Editing an antibody Fv against a Paenibacillus monooxygenase

The target is an antibiotic biosynthesis monooxygenase from Paenibacillus: MYIEMLTIVVQEGFAEQVAARFTAPAEVEKAEGFLDLSVMAKRPSKGEQEVIVMIRWSSEAHWKAWEVSEPHLEGHRRERERGKPPFVVSSKSAVYAVHATKGPAGAE

The starting Fv, numbered sequentially along each chain: VH: QVQLVQSGAEVKKPGSSVKVSCKASGYTFSTHLLHWVRQAPGQGLEWIGYILPLYDLTEYNQNFKDKATITADESTNTAYMELSSLRSEDTAFYFCARLGQGHAYWGQGTTVTVSS VL: DIQLTQSPSSLSASVGDRVTMSCKSSQSLSKVSKGDNLLAWYQQKPGKAPKLLIYWASKLASGVPSRFSGSGSGTDFTLTISSLQPEDIATYYCHQSLSGYTFGGGTKLEIK

Predicted complex (target, then binder):
């Protein structure tokens, strides 16, 4: 399993706008190896709020195939043309290989 | 239109190797996973592994890790699967495939027969 | 490792019958956030490549007759043919793509 995390810091009051953009139906949900997407918001602090978009992929290969796919490149191109929304303070992405996972006891 | 065209039938002796080809057309070969699946006579389908050609990135079913080697040639849009140390149990129909959400494209299959 | 168990291993029915077959997974095939299930059904005729019938447990693939349907979630899934036709003689495989790529053992469907 491979996890992609996008960390977005927004001005307080805009976390739900970010969440709505990532919960709408999207091409990534059709990608081979896409497992899920979660949007999480941290409690606001000092007029800002951190939002994390976490995407789970079956493997590194599935994530890399998405990264070079036409739908992904098309979406990325549109975002660069529009520019960063004024309420976004910063954004950063990282990817992680999952080394271990625990489930509930007795779950299958 | 997506097409996967495989090489012809192979008859091999135990202990030898075989290399099956799969030529792709109608899509961008380098940026999509290409899978290999086998079917022994009268048996079900068994996933062997895949390649992402752009990165030469492979994953194998554990049962095939020491049996199969998957490679790709981006200049000819062709994937290859080599089976080593052939045994009679390796006699099967071998498919290449693109396995997507809502669509699947399969090669016509290649028979590999291992007999003494 | 996710294992798929199909039952029955073979099935005999008459033209016009409603036919069902089962696929059970050793682990849930549900996507966490949306409830979509990464289970597909394939039809395979002798000497031919498999043909996709159903994806995401219940979605009909393009060009597949509407007499085919899929149902179930989590670990238990069913393929249904509402009115069996002579051309439906085949072996049917379930397939999961949540973790690795696993096929069930197949259900061989014959006409009486």
């Amino acid at each position: 399993m491979y996890i992609e995390m996008l960390t977005i810091v927004v001005q307080e009051g805009f976390a739900e706008q970010v969440a709505a953009r990532f919960t709408a139906p999207a091409e990534v949900e059709k990608a081979e190896g896409f497992l899920d997407l979660s949007v999480m918001a941290k409690r606001p602090s000092k007029g800002e709020q951190e939002v994390i978009v976490m995407i789970r992929w079956s493997s590194e290969a599935h994530w890399k195939a998405w990264e070079v796919s036409e739908p992904h490149l098309e979406g990325h191109r549109r975002e660069r043309e529009r520019g960063k929304p004024p309420f976004v303070v910063s954004s950063k992405s990282a990817v992680y290989a999952v080394h271990a996972t625990k489930g509930p006891a007795g779950a299958e | 239109q997506v097409q996967l065209v495989q090489s012809g039938a192979e008859v091999k002796k135990p202990g030898s190797s075989v290399k099956v080809s799969c030529k792709a057309s109608g899509y961008t070969f380098s940026t999509h996973l290409l899978h290999w699946v086998r079917q022994a006579p009268g048996q079900g389908l068994e996933w062997i592994g895949y390649i992402l050609p752009l990165y030469d990135l492979t994953e194998y079913n554990q049962n095939f890790k020491d049996k199969a080697t998957i490679t790709a040639d981006e200049s000819t849009n062709t994937a290859y699967m080599e089976l080593s140390s052939l045994r009679s149990e390796d006699t099967a129909f071998y498919f290449c495939a693109r396995l997507g959400q809502g669509h699947a494209y399969w090669g016509q299959g290649t028979t590999v027969t291992v007999s003494s | 490792d996710i294992q798929l168990t199909q039952s029955p291993s073979s099935l005999s029915a008459s033209v016009g019958d409603r036919v069902t077959m089962s696929c059970k997974s050793s682990q849930s095939l549900s996507k966490v956030s949306k409830g979509d299930n990464l289970l597909a059904w394939y039809q395979q005729k002798p000497g031919k490549a498999p043909k996709l019938l159903i994806y995401w447990a219940s979605k009909l693939a393009s060009g597949v007759p509407s007499r085919f349907s899929g149902s179930g979630s989590g670990t238990d899934f069913t393929l249904t043919i509402s009115s069996l036709q002579p051309e439906d003689i085949a072996t049917y495989y379930c397939h999961q793509s949540l973790s690795g790529y696993t096929f069930g053992g197949g259900t061989k469907l014959e006409i009486k």

All structures and effects of edits described here come from computational prediction, not from measurement.

The first candidate is heavy-chain D56G+G102Q, at two positions with no stable target contact. It is predicted to boost binding over the start and becomes the reference, the design that later edits build on. G56 stays clear of the target, while Q102 rests against target K30. The added reach of glutamine may explain the gain, though neither edit is tested alone.

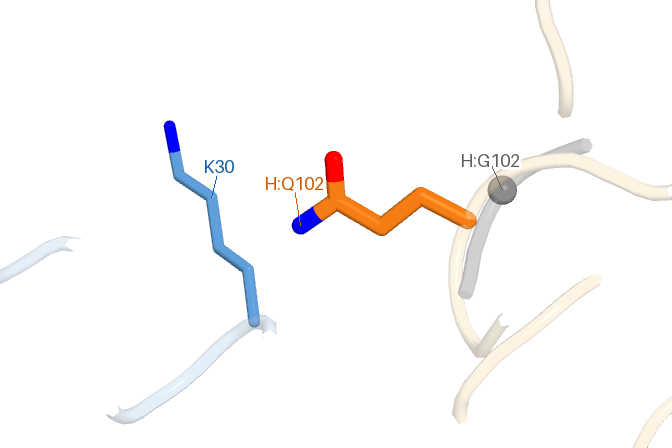
Heavy-chain G102Q beside target K30, with the old residue gray, the new one orange and the target blue. These views use one predicted model apiece and draw its polar contacts as dashes; the discussion ignores those that don't recur across predictions.

Next comes heavy-chain H35S+L52V+Y55E with light-chain V32I. H35 hydrogen-bonds to target E32, L52 and Y55 together cover target A61, K64, A65 and V68, and V32 grazes target D36. Predicted binding is greatly diminished, and the Fv cannot be placed reliably. Serine may be too short to reach E32, and valine and glutamate offer the target helix less nonpolar surface.

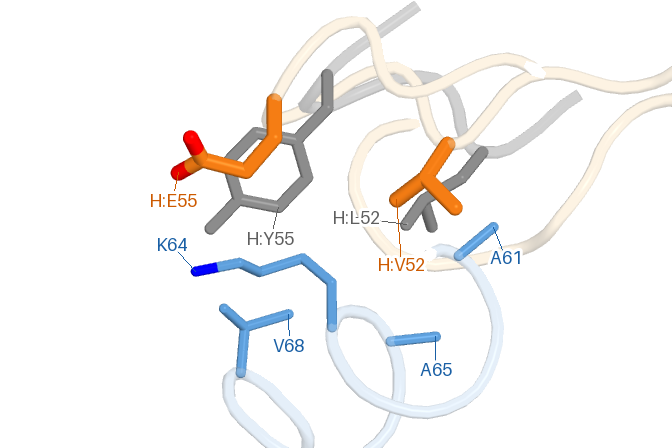
Heavy-chain L52V+Y55E with target A61, K64, A65 and V68.

Heavy-chain Y50I+Y55D replaces two rings. Y50 hydrogen-bonds to target S59 and lies against A61 and H62, while Y55 covers target K64 and V68. The pair is predicted to diminish binding sharply. Both new residues only brush the target, and heavy-chain L52 loses target A61. Aspartate could complement the charge of K64, but probably cannot replace a ring's broad packing.

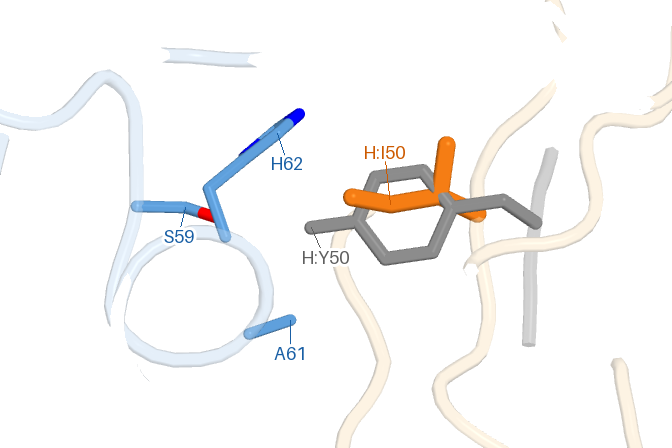
Heavy-chain Y50I with target S59, A61 and H62.

Heavy-chain Y50H+L52W+Y55Q+L99Y changes three residues facing the target between S59 and V68, plus L99, which skims target E32. This is expected to diminish binding severely. No dependable complex emerges, so crowding of the helix by the bulky tryptophan is only a guess.

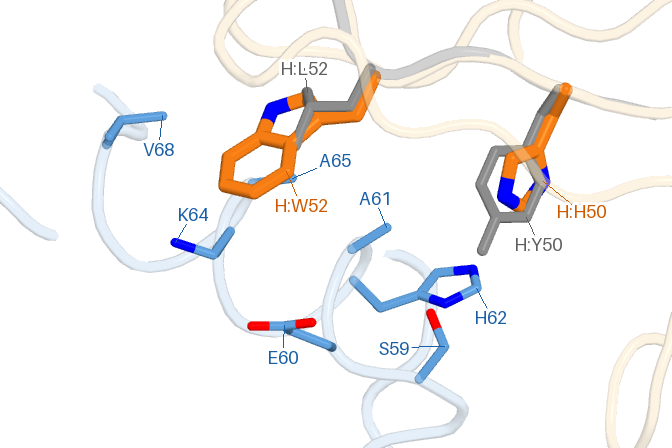
Heavy-chain Y50H+L52W overlaid on the reference pose, with target S59, E60, A61, H62, K64, A65 and V68.

Heavy-chain T31Q is paired with light-chain S33T. T31 sits against target V68, and S33 lightly touches target D36 and L37. The candidate is predicted to diminish binding. Q31 still meets V68 and T33 presses more closely on D36, so the contacts do not explain the loss.

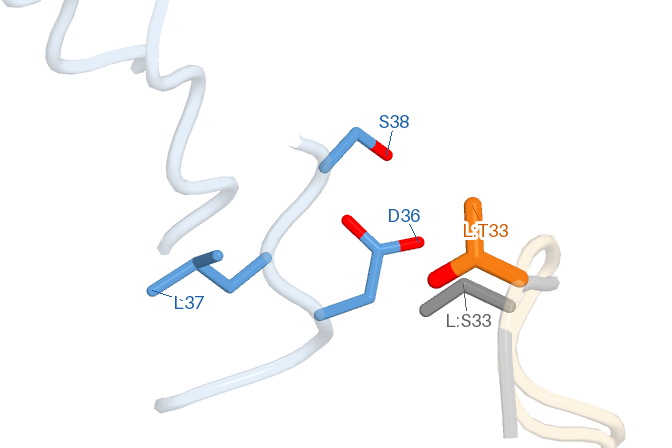
Light-chain S33T with target D36, L37 and S38.

Heavy-chain L54Y+Y55F alters neighbors that share target V68, with Y55 also on K64. Modelled binding is much diminished, and the Fv docks differently. Y54 now meets target R82, P85 and P86 and hydrogen-bonds to the backbone of G83 and K84, while F55 lies on target R21 and P85. The original site may suit a second ring poorly, or may need the Y55 hydroxyl.

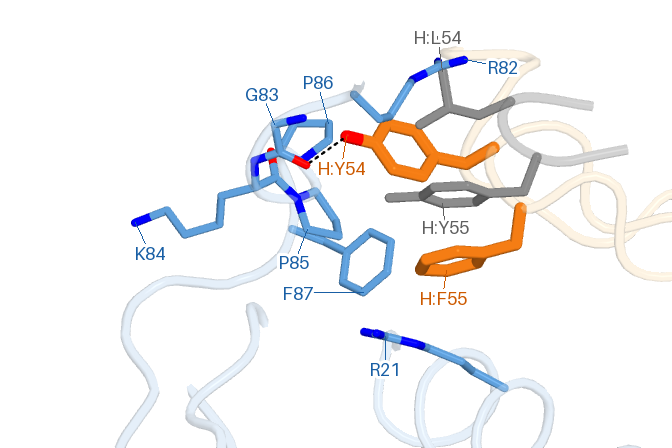
Heavy-chain L54Y+Y55F, with the reference overlaid on the candidate's pose, near target R21 and R82 through F87.

Another candidate joins heavy-chain L33R+G100R to light-chain S97G. L33 nestles against target E32 and H62, while G100 and S97 just reach target E32 and S58, respectively. These edits are predicted to diminish binding greatly, leaving no trustworthy pose. Although E32 is acidic, there is probably too little room around it for two arginines.

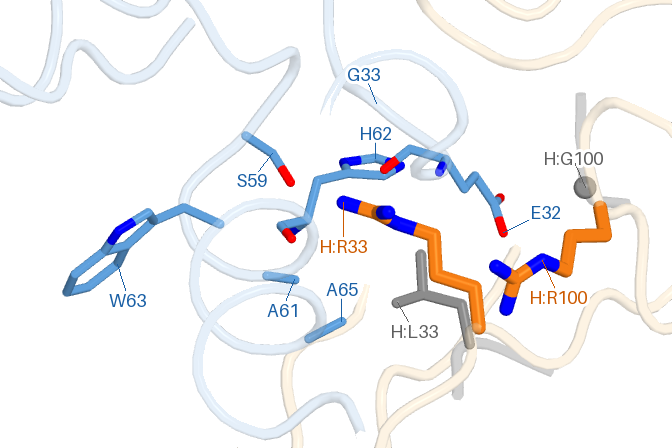
Heavy-chain L33R+G100R overlaid on the reference pose, with target E32, G33, S59, A61, H62, W63 and A65.

Heavy-chain Y50L comes with light-chain S33T+L38F+S97N. Y50 engages target S59, A61 and H62. The light-chain contacts are faint: S33 with target D36 and L37, L38 with F34 and L35, and S97 with S58. The combination is predicted to boost binding and becomes the reference. F38 lies against target F34 and L35, N97 still grazes S58, and T33 has no lasting contact. L50 only skims A61 and H62, but heavy-chain E59 takes over the hydrogen bond to target S59, and heavy-chain L33 gains target A61 and A65. Heavy-chain L52 loses A61, and light-chain K34 loses its salt bridge to target E29. Closer nonpolar packing by F38 and L33 plausibly outweighs these losses, though no single edit can be credited.

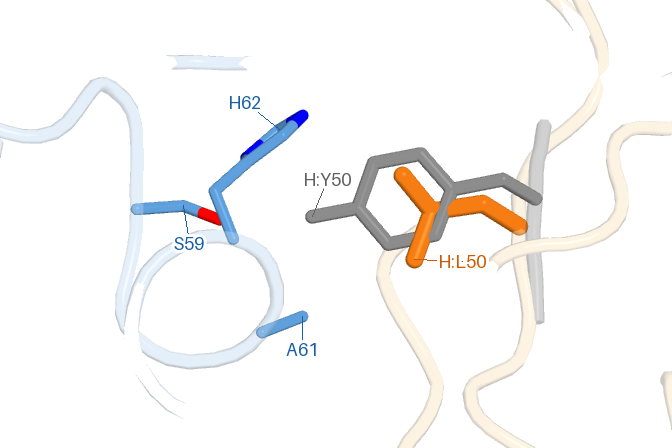
Heavy-chain Y50L with target S59, A61 and H62.

In heavy-chain T28I+T31Q+L57G+L99Y, the old T28 has no steady partner, T31 meets target V68, L57 spans target E60, A61 and K64, and L99 brushes target E32. Binding is predicted to diminish. I28, Q31 and Y99 behave much like their predecessors, but G57 scarcely reaches A61. Heavy-chain L54 and Y55 leave V68, and heavy-chain E59 trades its S59 hydrogen bond for simple contact. The thinner cover on the helix may outweigh new contacts from light-chain K31 to the target F34 backbone and light-chain W56 to target K30.

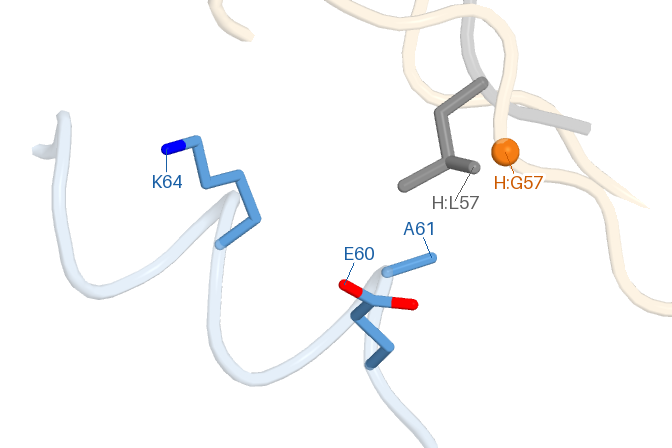
Heavy-chain L57G with target E60, A61 and K64.

Heavy-chain L33G is combined with light-chain T33G+F38R+Y101W. L33 contacts target E32, A61, H62 and A65. On the light chain, T33 is free, F38 covers target F34 and L35, and Y101 hydrogen-bonds to target E32 and H62. Computed binding diminishes steeply, with no credible placement of the Fv. Lost leucine packing, a charge on a nonpolar patch and the missing tyrosine hydroxyl could each contribute.

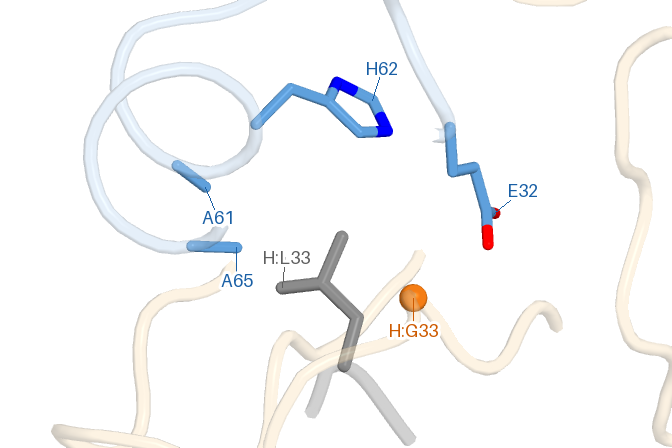
Heavy-chain L33G with target E32, A61, H62 and A65.

Heavy-chain L50S with light-chain T33R changes a leucine that grazes target A61 and H62 and a threonine with no regular partner. The edits are predicted to diminish binding markedly. Neither new residue holds a contact, heavy-chain L33 loses target A65, and heavy-chain E59 loses a hydrogen bond to the target A61 backbone. L50 may support its neighbors, though the arginine could also be responsible.

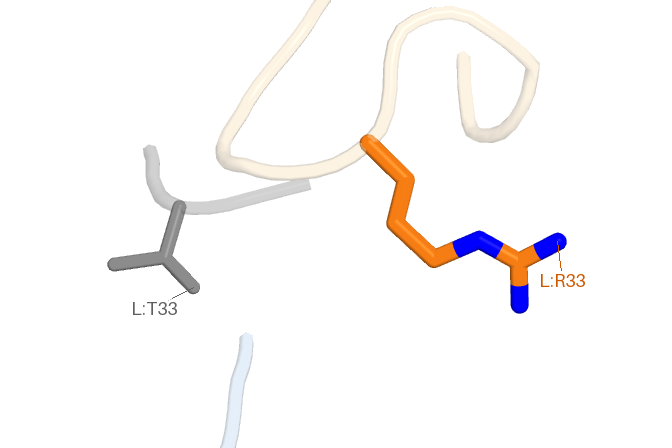
Light-chain T33R, with the reference overlaid on the candidate's pose and no target residue near enough to draw.

Heavy-chain L33T+L57N is tried with light-chain F38L+L98Y. L33 lies between target E32 and the helix around A61, which L57 also touches. F38 covers target F34 and L35, and L98 meets L35 and makes a backbone hydrogen bond with target S58. Predicted binding is heavily diminished, and the docking is uncertain. Polar replacements for the heavy-chain leucines and removal of the F38 ring likely erode the nonpolar fit.

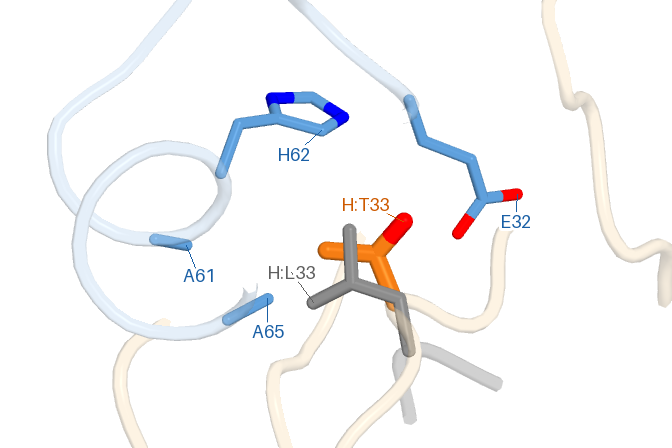
Heavy-chain L33T with target E32, A61, H62 and A65.

Heavy-chain L33F+L50M+Q102H edits L33, which contacts target E32, A61, H62 and A65, and two glancing residues: L50 by target A61 and H62, and Q102 by target K30. It is predicted to diminish binding greatly. F33 keeps the same partners, M50 brushes E32 and H62, H102 leans on K30, and heavy-chain Q101 gains a hydrogen bond to the target F34 backbone. However, heavy-chain L52 and L57 lose target K64, and heavy-chain E59 loses its bond to the A61 backbone. The larger F33 may wedge these residues away from the helix.

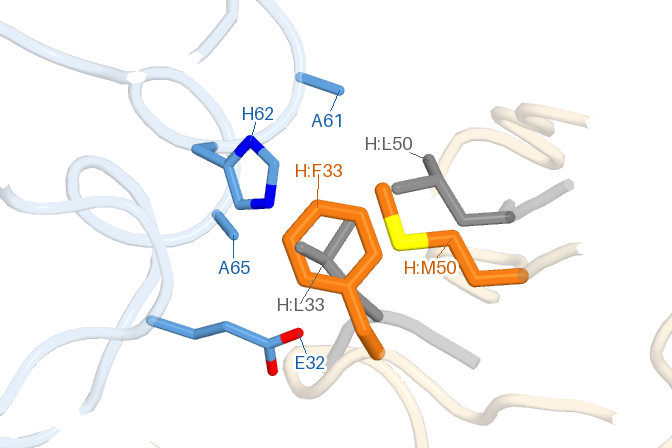
Heavy-chain L33F+L50M with target E32, A61, H62 and A65.

Heavy-chain Q101I is joined by light-chain N37R+S99D. Q101 skims target K30 through F34, while neither light-chain residue has a persistent contact. This candidate is predicted to boost binding and becomes the reference. I101 settles against target E32, R37 just reaches target E29, and D99 stays unengaged. Light-chain W56 gains packing against target K30, as does light-chain Y101 against E32. Heavy-chain E59 lets go of target A61 and touches S59 without a hydrogen bond. A snugger enclosure of E32 may be the benefit, perhaps helped by attraction between R37 and E29.

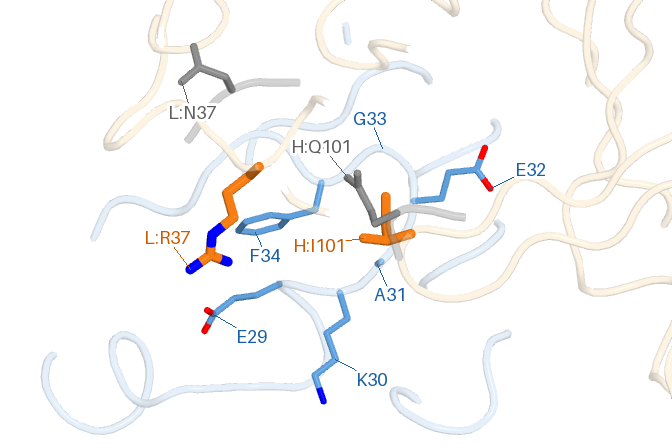
Heavy-chain Q101I and light-chain N37R with target E29 through F34.

Heavy-chain T31A+L33A+L52I+L54E changes T31 and L54, both on target V68, along with L52 on target K64 and A65, and L33 between target E32 and the helix. The result is a large predicted drop in binding, without a reliable pose. The alanines probably leave gaps, and glutamate is a poor partner for valine.

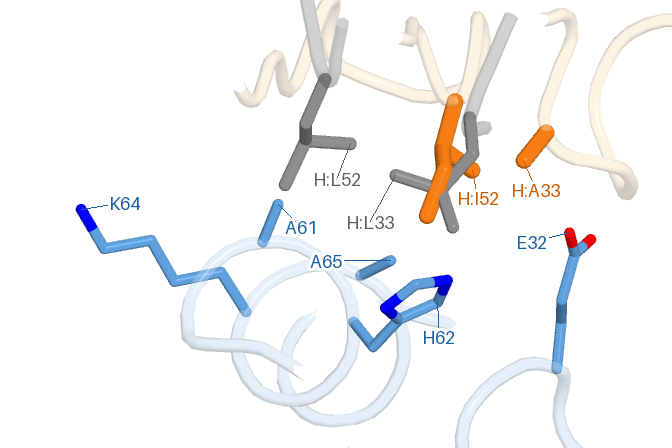
Heavy-chain L33A+L52I with target E32, A61, H62, K64 and A65.

The best design carries heavy-chain Y50L+D56G+Q101I+G102Q and light-chain S33T+N37R+L38F+S97N+S99D. Together these edits are predicted to boost binding greatly over the start, with a confidently modelled interface.

Its sequence: VH: QVQLVQSGAEVKKPGSSVKVSCKASGYTFSTHLLHWVRQAPGQGLEWIGLILPLYGLTEYNQNFKDKATITADESTNTAYMELSSLRSEDTAFYFCARLGIQHAYWGQGTTVTVSS VL: DIQLTQSPSSLSASVGDRVTMSCKSSQSLSKVTKGDRFLAWYQQKPGKAPKLLIYWASKLASGVPSRFSGSGSGTDFTLTISSLQPEDIATYYCHQNLDGYTFGGGTKLEIK

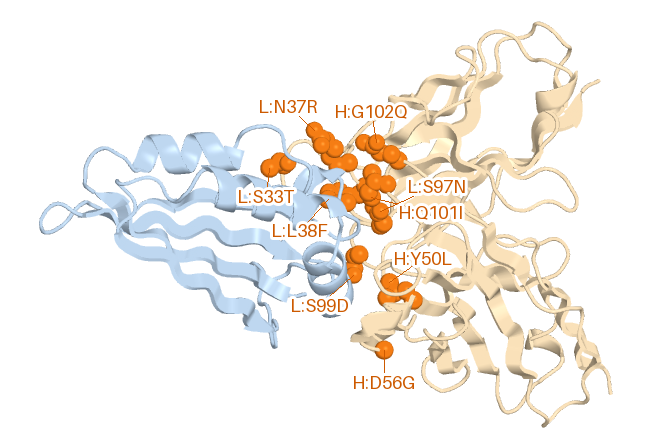
The final complex, with the target pale blue, the binder pale orange and side chains that differ from the start as orange spheres.

The predictions favor a binder that surrounds target E32 and covers the helix from E60 to V68. At E32, that means hydrogen bonds from heavy-chain H35 and light-chain Y101, which also bonds to target H62, flanked by aliphatic heavy-chain L33 and I101. Along the helix, they favor the largely nonpolar surfaces of heavy-chain T31, L52, L54, Y55 and L57, with L50 alongside. Light-chain V32, F38 and W56 extend the packing to target D36, L35 and K30, respectively.

The predictions disfavor candidates that make heavy-chain L33 smaller, aromatic or charged, or that put acidic, polar or very small residues in place of those covering the helix. Extra rings at heavy-chain 52 or 54 also fare poorly. Because every candidate combines edits, these preferences are inferred, but they point toward keeping the central residues and adding close nonpolar packing around them.